Changing a nanobody against a DUF86 domain-containing protein

The target, a DUF86 domain-containing protein from Candidatus Collierbacteria: MNPLDNQIVTRKCSLILLDLTKLETYKNLSINKYVEDDLIQAITERYLEKILTRVIDINYHILTHKHKVIPKDYTDSFDLMLKFDEITEELHKNMRPAAGLRNHLSHEYDTIDPEQIYKGMQNVLKYLHPYLKHIFKNNPEK

The starting nanobody, numbered sequentially along its chain: EVQLVESGGGVVQPGGSLRLSCVASRIIRRLVGVAWYRQTPGNQRDWLATILMIDSTAYADSVKGRFTVSRDNAKNTVYLQMNSLRPEDTALYYCRDPANGYWGQGTLVTVSS

Computed backbone of the complex, before any changes:
């Protein structure tokens, strides 16, 4: 086995951190300006989709390999992460809505409300660093 | 070209210290994490330590308390401080950018009396 396979959580966190730096350029944008600019909406939606997909992928990886369980859906992945003490109640409360946001961003007949996306973006910008720090602390490389 | 360069390897006596550097060169991407590895002939690369730019570090049990990873964002550089070196620390040391998959070329550390 390639020892680099034991670095999966680190690699996924690093990829999220790269994309998060792009999203941070819009951190101080007001909701009114966000709703008026469809180019910024498209850019931020793309980065949010990539980021949230990887967060959920980290959840699934840890749950399946460490805890031997398969989440029923994206929301359940966050619930199970709390159940197995991989994240705190605060992180669970604030990041669980990301499952619904990720589903909306998939564009499977969902209408995307820019205010909802903006609020989700601000929530991700606030809570994703502590989420990843907690994950990394609980899942050290081998 | 080469996106990561290790330096600082050399020959040192047991109990000595070395500081390795991992410098990211001329790539527009910023380092968000660096992992250090070492390799002896005929063996796999062994993970030693990782630093992520969210103020998170992790260490392999074999080096905890002896090795410290740190960073200088202004220089786009990560350091591995190695103290209390032992003959079994003799190896080729690599840094890796986990996000982009880049490896450095390696820097040789020899611990011998």
């Amino acid at each position: 086995m390639n020892p680099l396979d034991n670095q999966i959580v680190t690699r996924k966190c690093s990829l999220i951190l790269l994309d998060l730096t792009k999203l941070e350029t819009y951190k101080n944008l007001s909701i009114n300006k966000y709703v008026e600019d469809d180019l910024i909406q498209a850019i931020t939606e793309r980065y949010l989709e990539k980021i949230l997909t990887r967060v959920i992928d980290i959840n699934y990886h840890i749950l399946t390999h460490k805890h031997k369980v398969i989440p029923k859906d994206y929301t359940d992945s966050f619930d199970l992460m709390l159940k197995f003490d991989e994240i705190t109640e605060e992180l669970h409360k604030n990041m669980r809505p990301a499952a619904g946001l990720r589903n909306h961003l998939s564009h499977e007949y969902d209408t995307i409300d820019p205010e909802q996306i903006y609020k989700g973006m601000q929530n991700v910008l606030k809570y994703l660093h502590p989420y990843l720090k907690h994950i990394f602390k609980n899942n050290p490389e081998k | 070209e080469v996106q990561l360069v290790e330096s600082g390897g050399g020959v040192v006596q047991p109990g000595g210290s070395l500081r390795l550097s991992c410098v990211a060169s001329r790539i527009i991407r910023r380092l968000v994490g660096v992992a250090w590895y070492r390799q002896t002939p005929g063996n796999q690369r062994d993970w030693l330590a990782t630093i992520l730019m969210i103020d998170s570090t992790a260490y392999a049990d074999s080096v905890k308390g002896r090795f410290t990873v740190s960073r200088d964002n202004a220089k786009n550089t990560v350091y591995l401080q190695m103290n209390s070196l032992r003959p079994e620390d003799t190896a080729l040391y690599y840094c890796r950018d986990p996000a982009n998959g880049y490896w450095g070329q390696g820097t040789l550390v020899t611990v011998s009396s």

Every structure and outcome here is a model's prediction, unverified by experiment.

1. Does S56A improve predicted binding, or is it a liability? It improves it greatly. In the binder's CDR2, S56 lies against target F136, while alanine reaches both F136 and K133. Framework W47 loses its contact with target K142. Removing the hydroxyl plausibly suits a spot between an aromatic ring and a lysine's hydrocarbon stem. This design becomes the baseline.

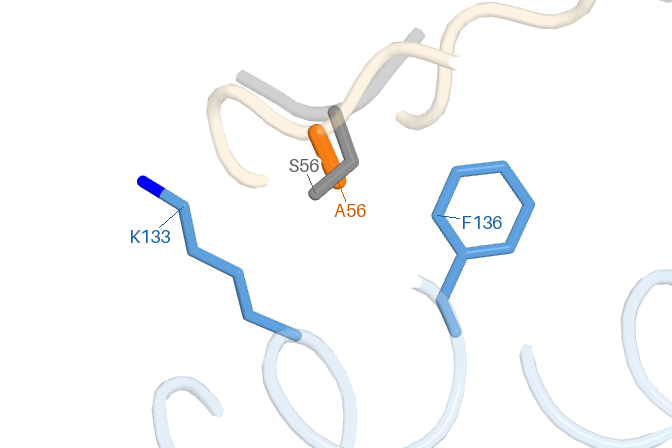
S56A beside target K133 and F136, with the old side chain gray, the new one orange and target residues blue. These views use one predicted model apiece and draw its polar contacts as dashes; the text counts only contacts that most of the models share.

2. Do P98T and A99W reduce predicted binding? Yes, sharply. In CDR3, threonine keeps proline's contact with target T10 and adds a hydrogen bond to S14. Tryptophan trades alanine's contact with S14 for L15 and L18, and binder M53 picks up target L17 and T21. The added contacts do not explain the loss, and both changes are dropped.

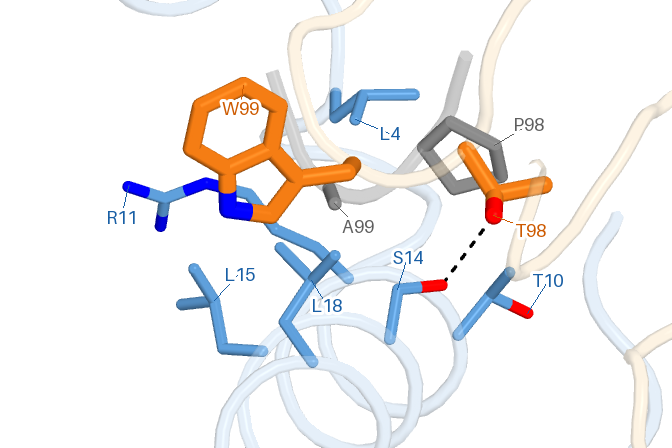
P98T and A99W near target T10, S14, L15 and L18.

3. Would T50D, L52D, A58T and P98N make the binder better? Probably not; it looks far worse, and the model cannot place it reliably. In the baseline, CDR2 residues T50, L52 and A58 surround target F136, and P98 meets T10. Two negative charges beside an aromatic ring could be costly to bury, though no change is tested alone. None is kept.

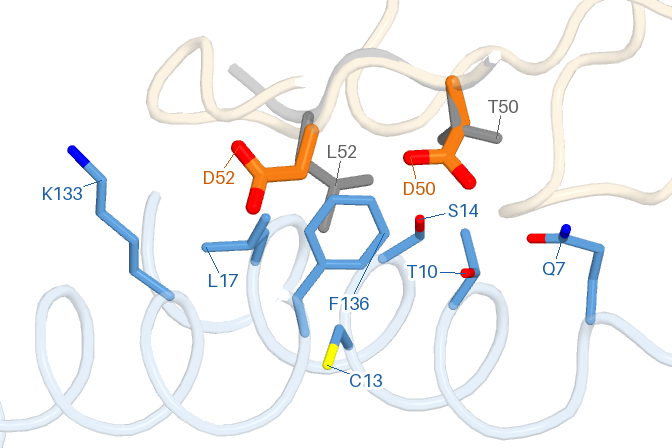
L52D and T50D laid onto the earlier design's pose, near target S14, L17 and F136.

4. Do L52I, I54M, D55S and A56Q help predicted binding, or hurt it? They hurt it badly, leaving no trustworthy pose. These CDR2 changes disturb L52 and A56 at target F136, D55 at the edge of K133, and I54, which spans L17, H129, L132 and K133. Reshaping so much of the loop may spoil its fit. The baseline stands.

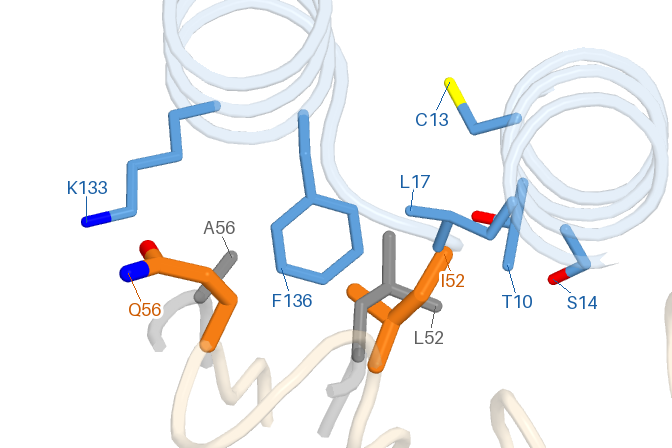
L52I and A56Q near target L17, K133 and F136.

5. Does T57S reduce predicted binding? No, binding holds at about the same level. Both threonine and serine at this CDR2 position only graze target F136, so the lost methyl group apparently does little. The baseline keeps T57.

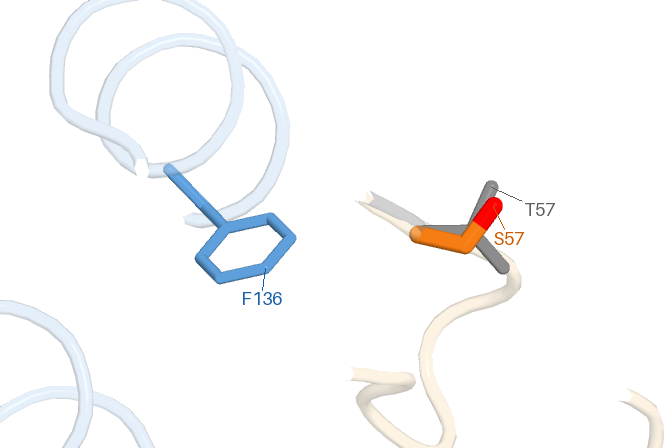
T57S beside target F136.

6. Would D55Y, A56Y, A58F and A99Y make a better binder? Probably not; it looks much worse, with no dependable placement on the target. The three baseline alanines sit against target K133, F136 and S14, while D55 just brushes K133. Aromatic rings may not fit where methyl groups did. All four changes are discarded.

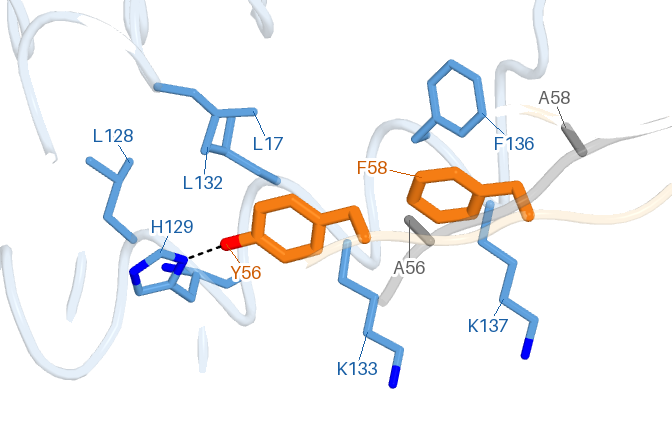
A56Y and A58F near target L132, K133, F136 and K137.

7. Are V32L, D55Y, T57S and R96K a predicted gain, or a liability? They are a serious liability, and the pose becomes uncertain. In CDR1, V32 nestles against target S14, L17 and L18. D55 and T57 are peripheral, and R96 in CDR3 has no lasting contact. Leucine's longer reach is one possible cause, but the changes cannot be separated. The baseline stays.

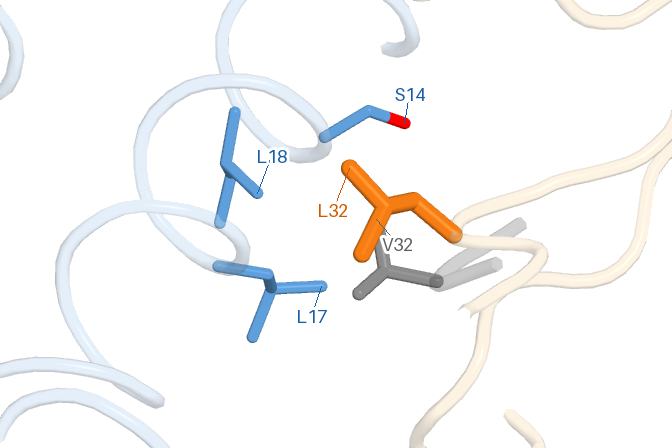
V32L beside target S14, L17 and L18.

8. Do R29Y and P98L reduce predicted binding? Yes, they reduce it. CDR1 position 29 only skims target L18 with either residue. Leucine at 98 exchanges proline's firm contact with target T10 for glancing ones with Q7, T10, R11 and S14, while binder M53 gains target T21. The looser seating of CDR3 may be the cost. The pair is set aside.

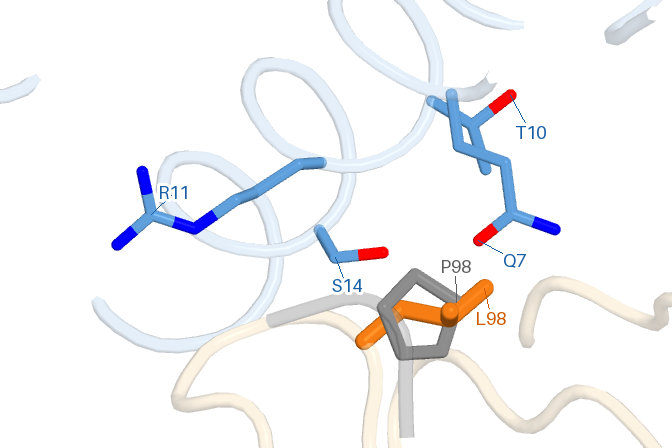
P98L near target Q7, T10, R11 and S14.

9. Would R30W and A99F make the binder better? Probably not; it looks far worse, and no convincing complex emerges. R30 in CDR1 lies at the fringe of target L18 and T21, and A99 sits against S14. Every aromatic tried at 99 has accompanied a large loss, suggesting limited room, although always with other changes. Neither change is kept.

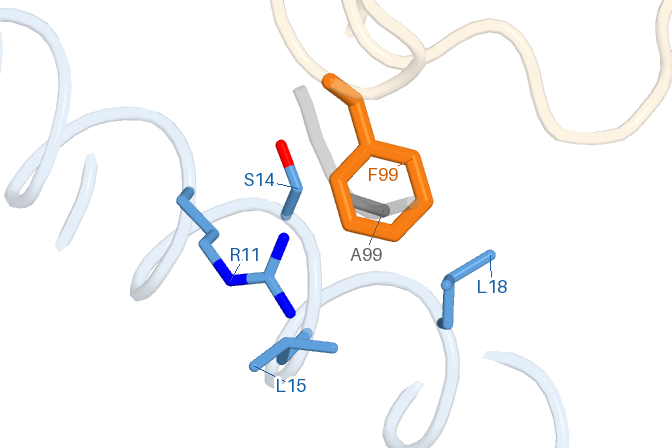
A99F near target R11, S14, L15 and L18.

10. Do L52F and A56V improve predicted binding, or weaken it? They weaken it greatly, and the binder's position is left in doubt. Baseline L52 and A56 both touch target F136, and A56 also meets K133. Both replacements are hydrophobic but larger, so crowding is a reasonable guess. The baseline is unchanged.

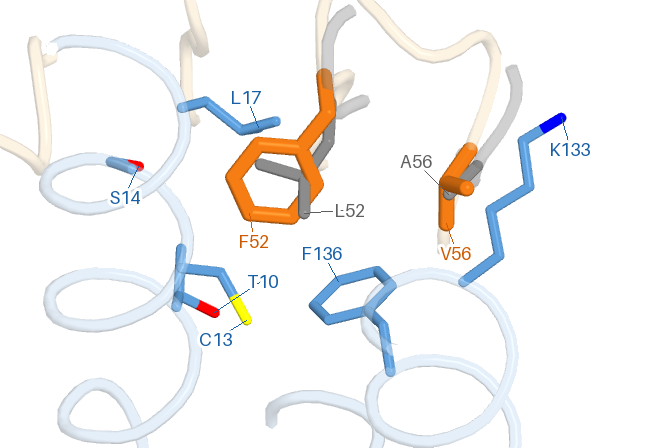
L52F and A56V near target L17, K133 and F136.

11. Do T50V, L52M, I54L and A99L lower predicted binding? Yes, steeply, and the model finds no reliable arrangement. The changes alter T50 and L52 at target F136, I54 between L17 and the H129 to K133 stretch, and A99 at S14. All the new residues are nonpolar, so hydrophobicity alone does not seem enough. None carries forward.

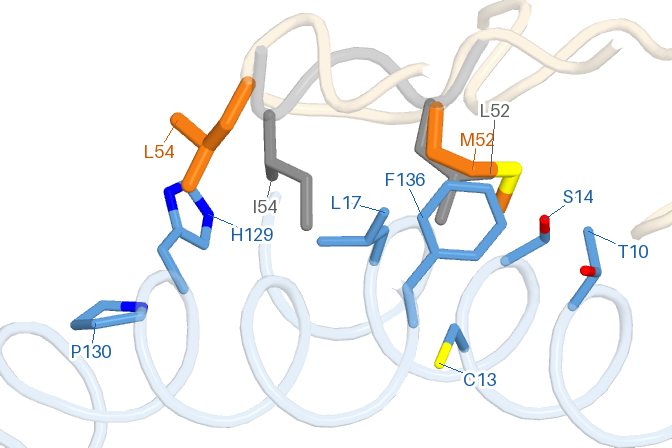
I54L and L52M laid onto the earlier design's pose, near target L17, H129 and F136.

12. Would L52A and A58I improve the binder? Probably not; it looks much worse, without a credible pose. Both original residues contact target F136. Shrinking one may leave a gap and enlarging the other may crowd the ring, and either could account for the loss. Both are dropped.

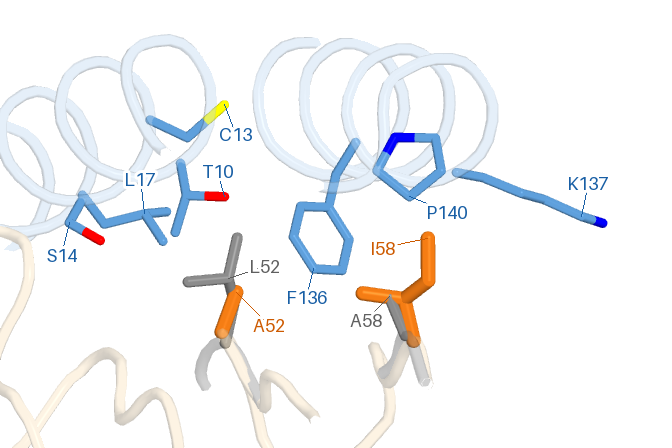
L52A and A58I laid onto the earlier design's pose, near target L17, F136 and P140.

13. Do R29Y and A58S improve predicted binding, or are they a liability? They improve it. Position 29 still only skims target L18. Serine at 58 keeps alanine's contact with F136 and adds a hydrogen bond to E141. Binder T50 also settles against E141, and M53 against L17 and T21. A small hydroxyl suits a site between a ring and a carboxylate, though its share of the gain is not isolated. This is the new baseline.

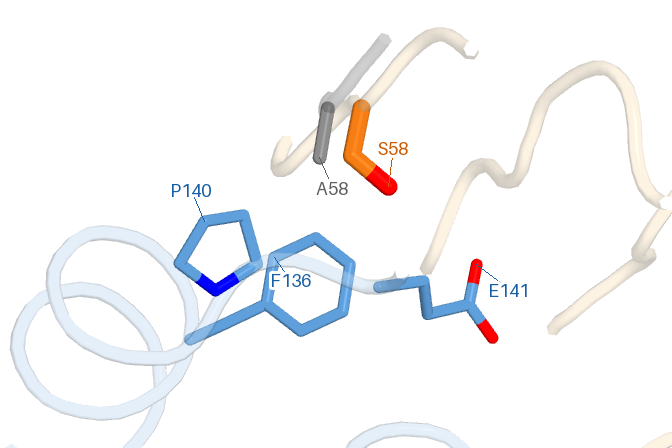
A58S near target F136, P140 and E141.

14. Do R30I and T57S reduce predicted binding? No, they increase it. Arginine at 30 brushes target L18, while isoleucine brushes both L18 and T21. Position 57 stays marginal at F136, and binder M53 loosens from target L17. Since T57S was neutral on an earlier baseline, R30I is the likelier contributor, though such light contacts explain little. Both join the baseline.

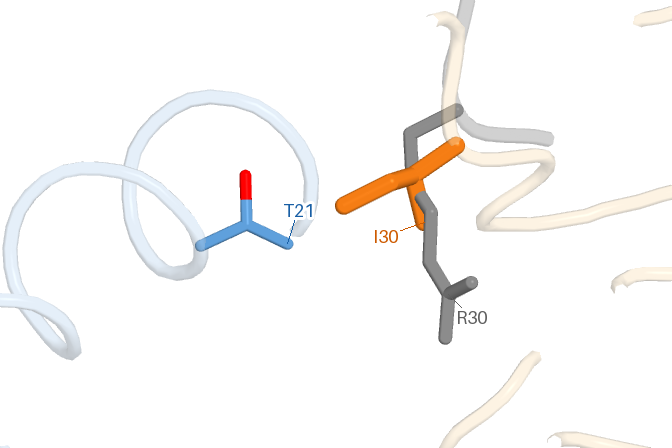
R30I beside target T21.

15. Would M53I, S57Y, P98I and G101N make the binder better? Probably, yes. In CDR2, isoleucine at 53 firms up methionine's faint contact with target L17. I98 extends proline's contact with T10 to R11 and S14. Y57 only grazes F136, and CDR3 position 101 still has no stable contact. Binder I30 now rests against target T21, and the A99 backbone hydrogen-bonds to R11. The branched isoleucines may seat the loops more snugly against this helix, but credit belongs to the group, which becomes the baseline.

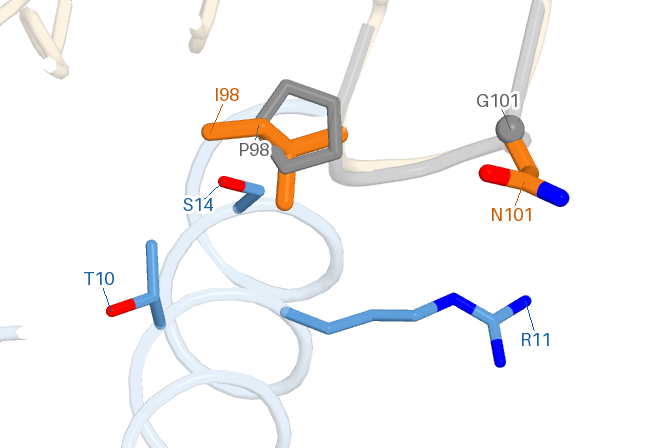
P98I and G101N near target T10, R11 and S14.

16. Is I54Y a predicted improvement, or a liability? It is a major liability. Tyrosine keeps isoleucine's contacts with target L17, H129, L132 and K133, and even hydrogen-bonds to the L132 backbone. The contacts alone do not explain the drop, but this recess between helices may suit isoleucine's shape better than a long ring. I54 stays.

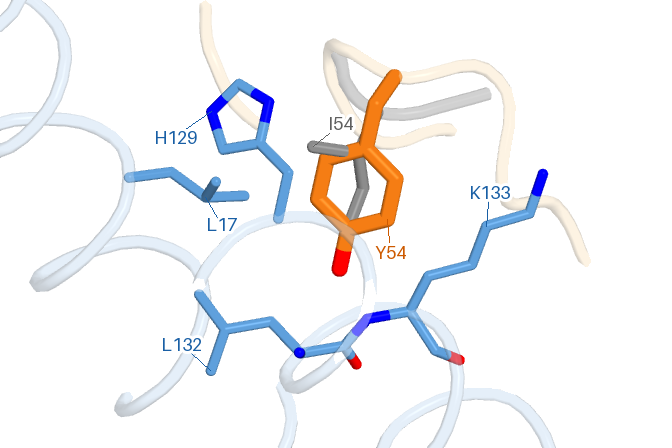
I54Y among target L17, H129, L132 and K133.

17. Do Y29W, I30S, L52Q and R96L reduce predicted binding? Yes, heavily. Positions 29, 30 and 96 lose their holds, firm or faint, on target L18, T21 and Q7 respectively. Q52 keeps leucine's contacts with L17 and F136 and adds hydrogen bonds to S14 and the T10 backbone. However, binder V32 leaves target S14, and A99 loses its bond to R11. The new polar bonds apparently cannot repay these losses, so the baseline remains.

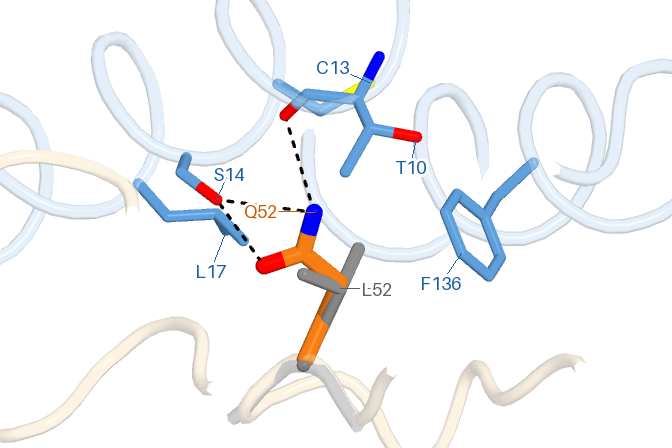
L52Q near target T10, S14, L17 and F136.

18. Would V32I and T50S make a better binder? Probably not; it looks far worse. I32 meets target S14, L17 and L18 just as valine does. S50 keeps the hydrogen bond to E141 but loses threonine's close packing against F136 and E141. Binder I30 also slips from target T21, and A99 from L15. Adding one carbon and removing another may be enough to upset the fit, and neither change is kept.

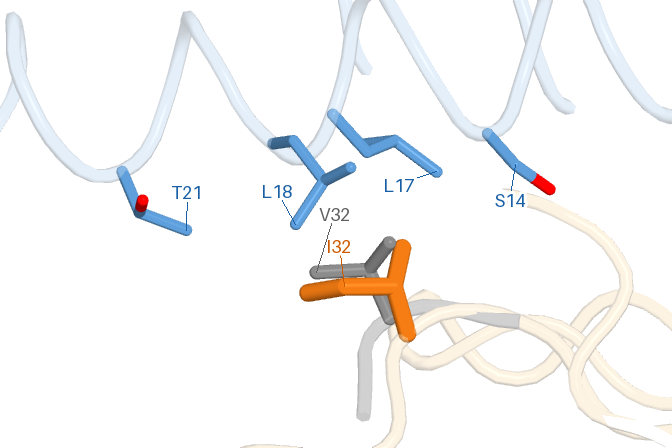
V32I near target S14, L17, L18 and T21.

The best design comes from step 15 and is predicted to bind far better than the start, with a confidently modelled interface. It carries R29Y, R30I, M53I, S56A, S57Y, A58S, P98I and G101N.

Its sequence: EVQLVESGGGVVQPGGSLRLSCVASRIIYILVGVAWYRQTPGNQRDWLATILIIDAYSYADSVKGRFTVSRDNAKNTVYLQMNSLRPEDTALYYCRDIANNYWGQGTLVTVSS

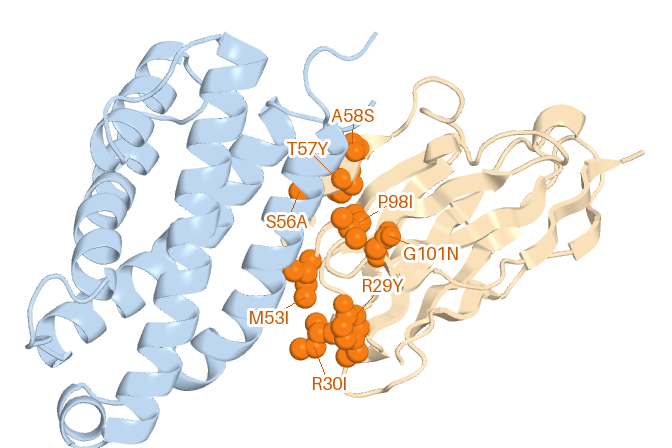
The whole final complex, with the target pale blue, the binder pale orange and side chains that differ from the start as orange spheres.

What does this target want from a binder? The predictions favor compact aliphatic side chains along its T10 to T21 helix: binder I30 at T21, V32 at S14, L17 and L18, and I53 at L17. In CDR3, they favor I98 against T10, R11 and S14, and a small A99 whose backbone bonds to R11. Binder L52 and I54 bridge from target L17 to the helix bearing H129, L132, K133 and F136.

Around target F136, the predictions favor small residues: alanine at binder position 56, and hydroxyls at 50 and 58 near E141, with framework W47 covering E141 and K142. Peripheral positions 29 and 57 accept tyrosine.

The predictions argue against tyrosine at 54 and, less certainly because the changes came in groups, against replacing V32, T50 or L52 or adding bulk at 56, 58 or 99. An extra hydrogen bond is no guarantee of better predicted binding, and close fit appears to matter more.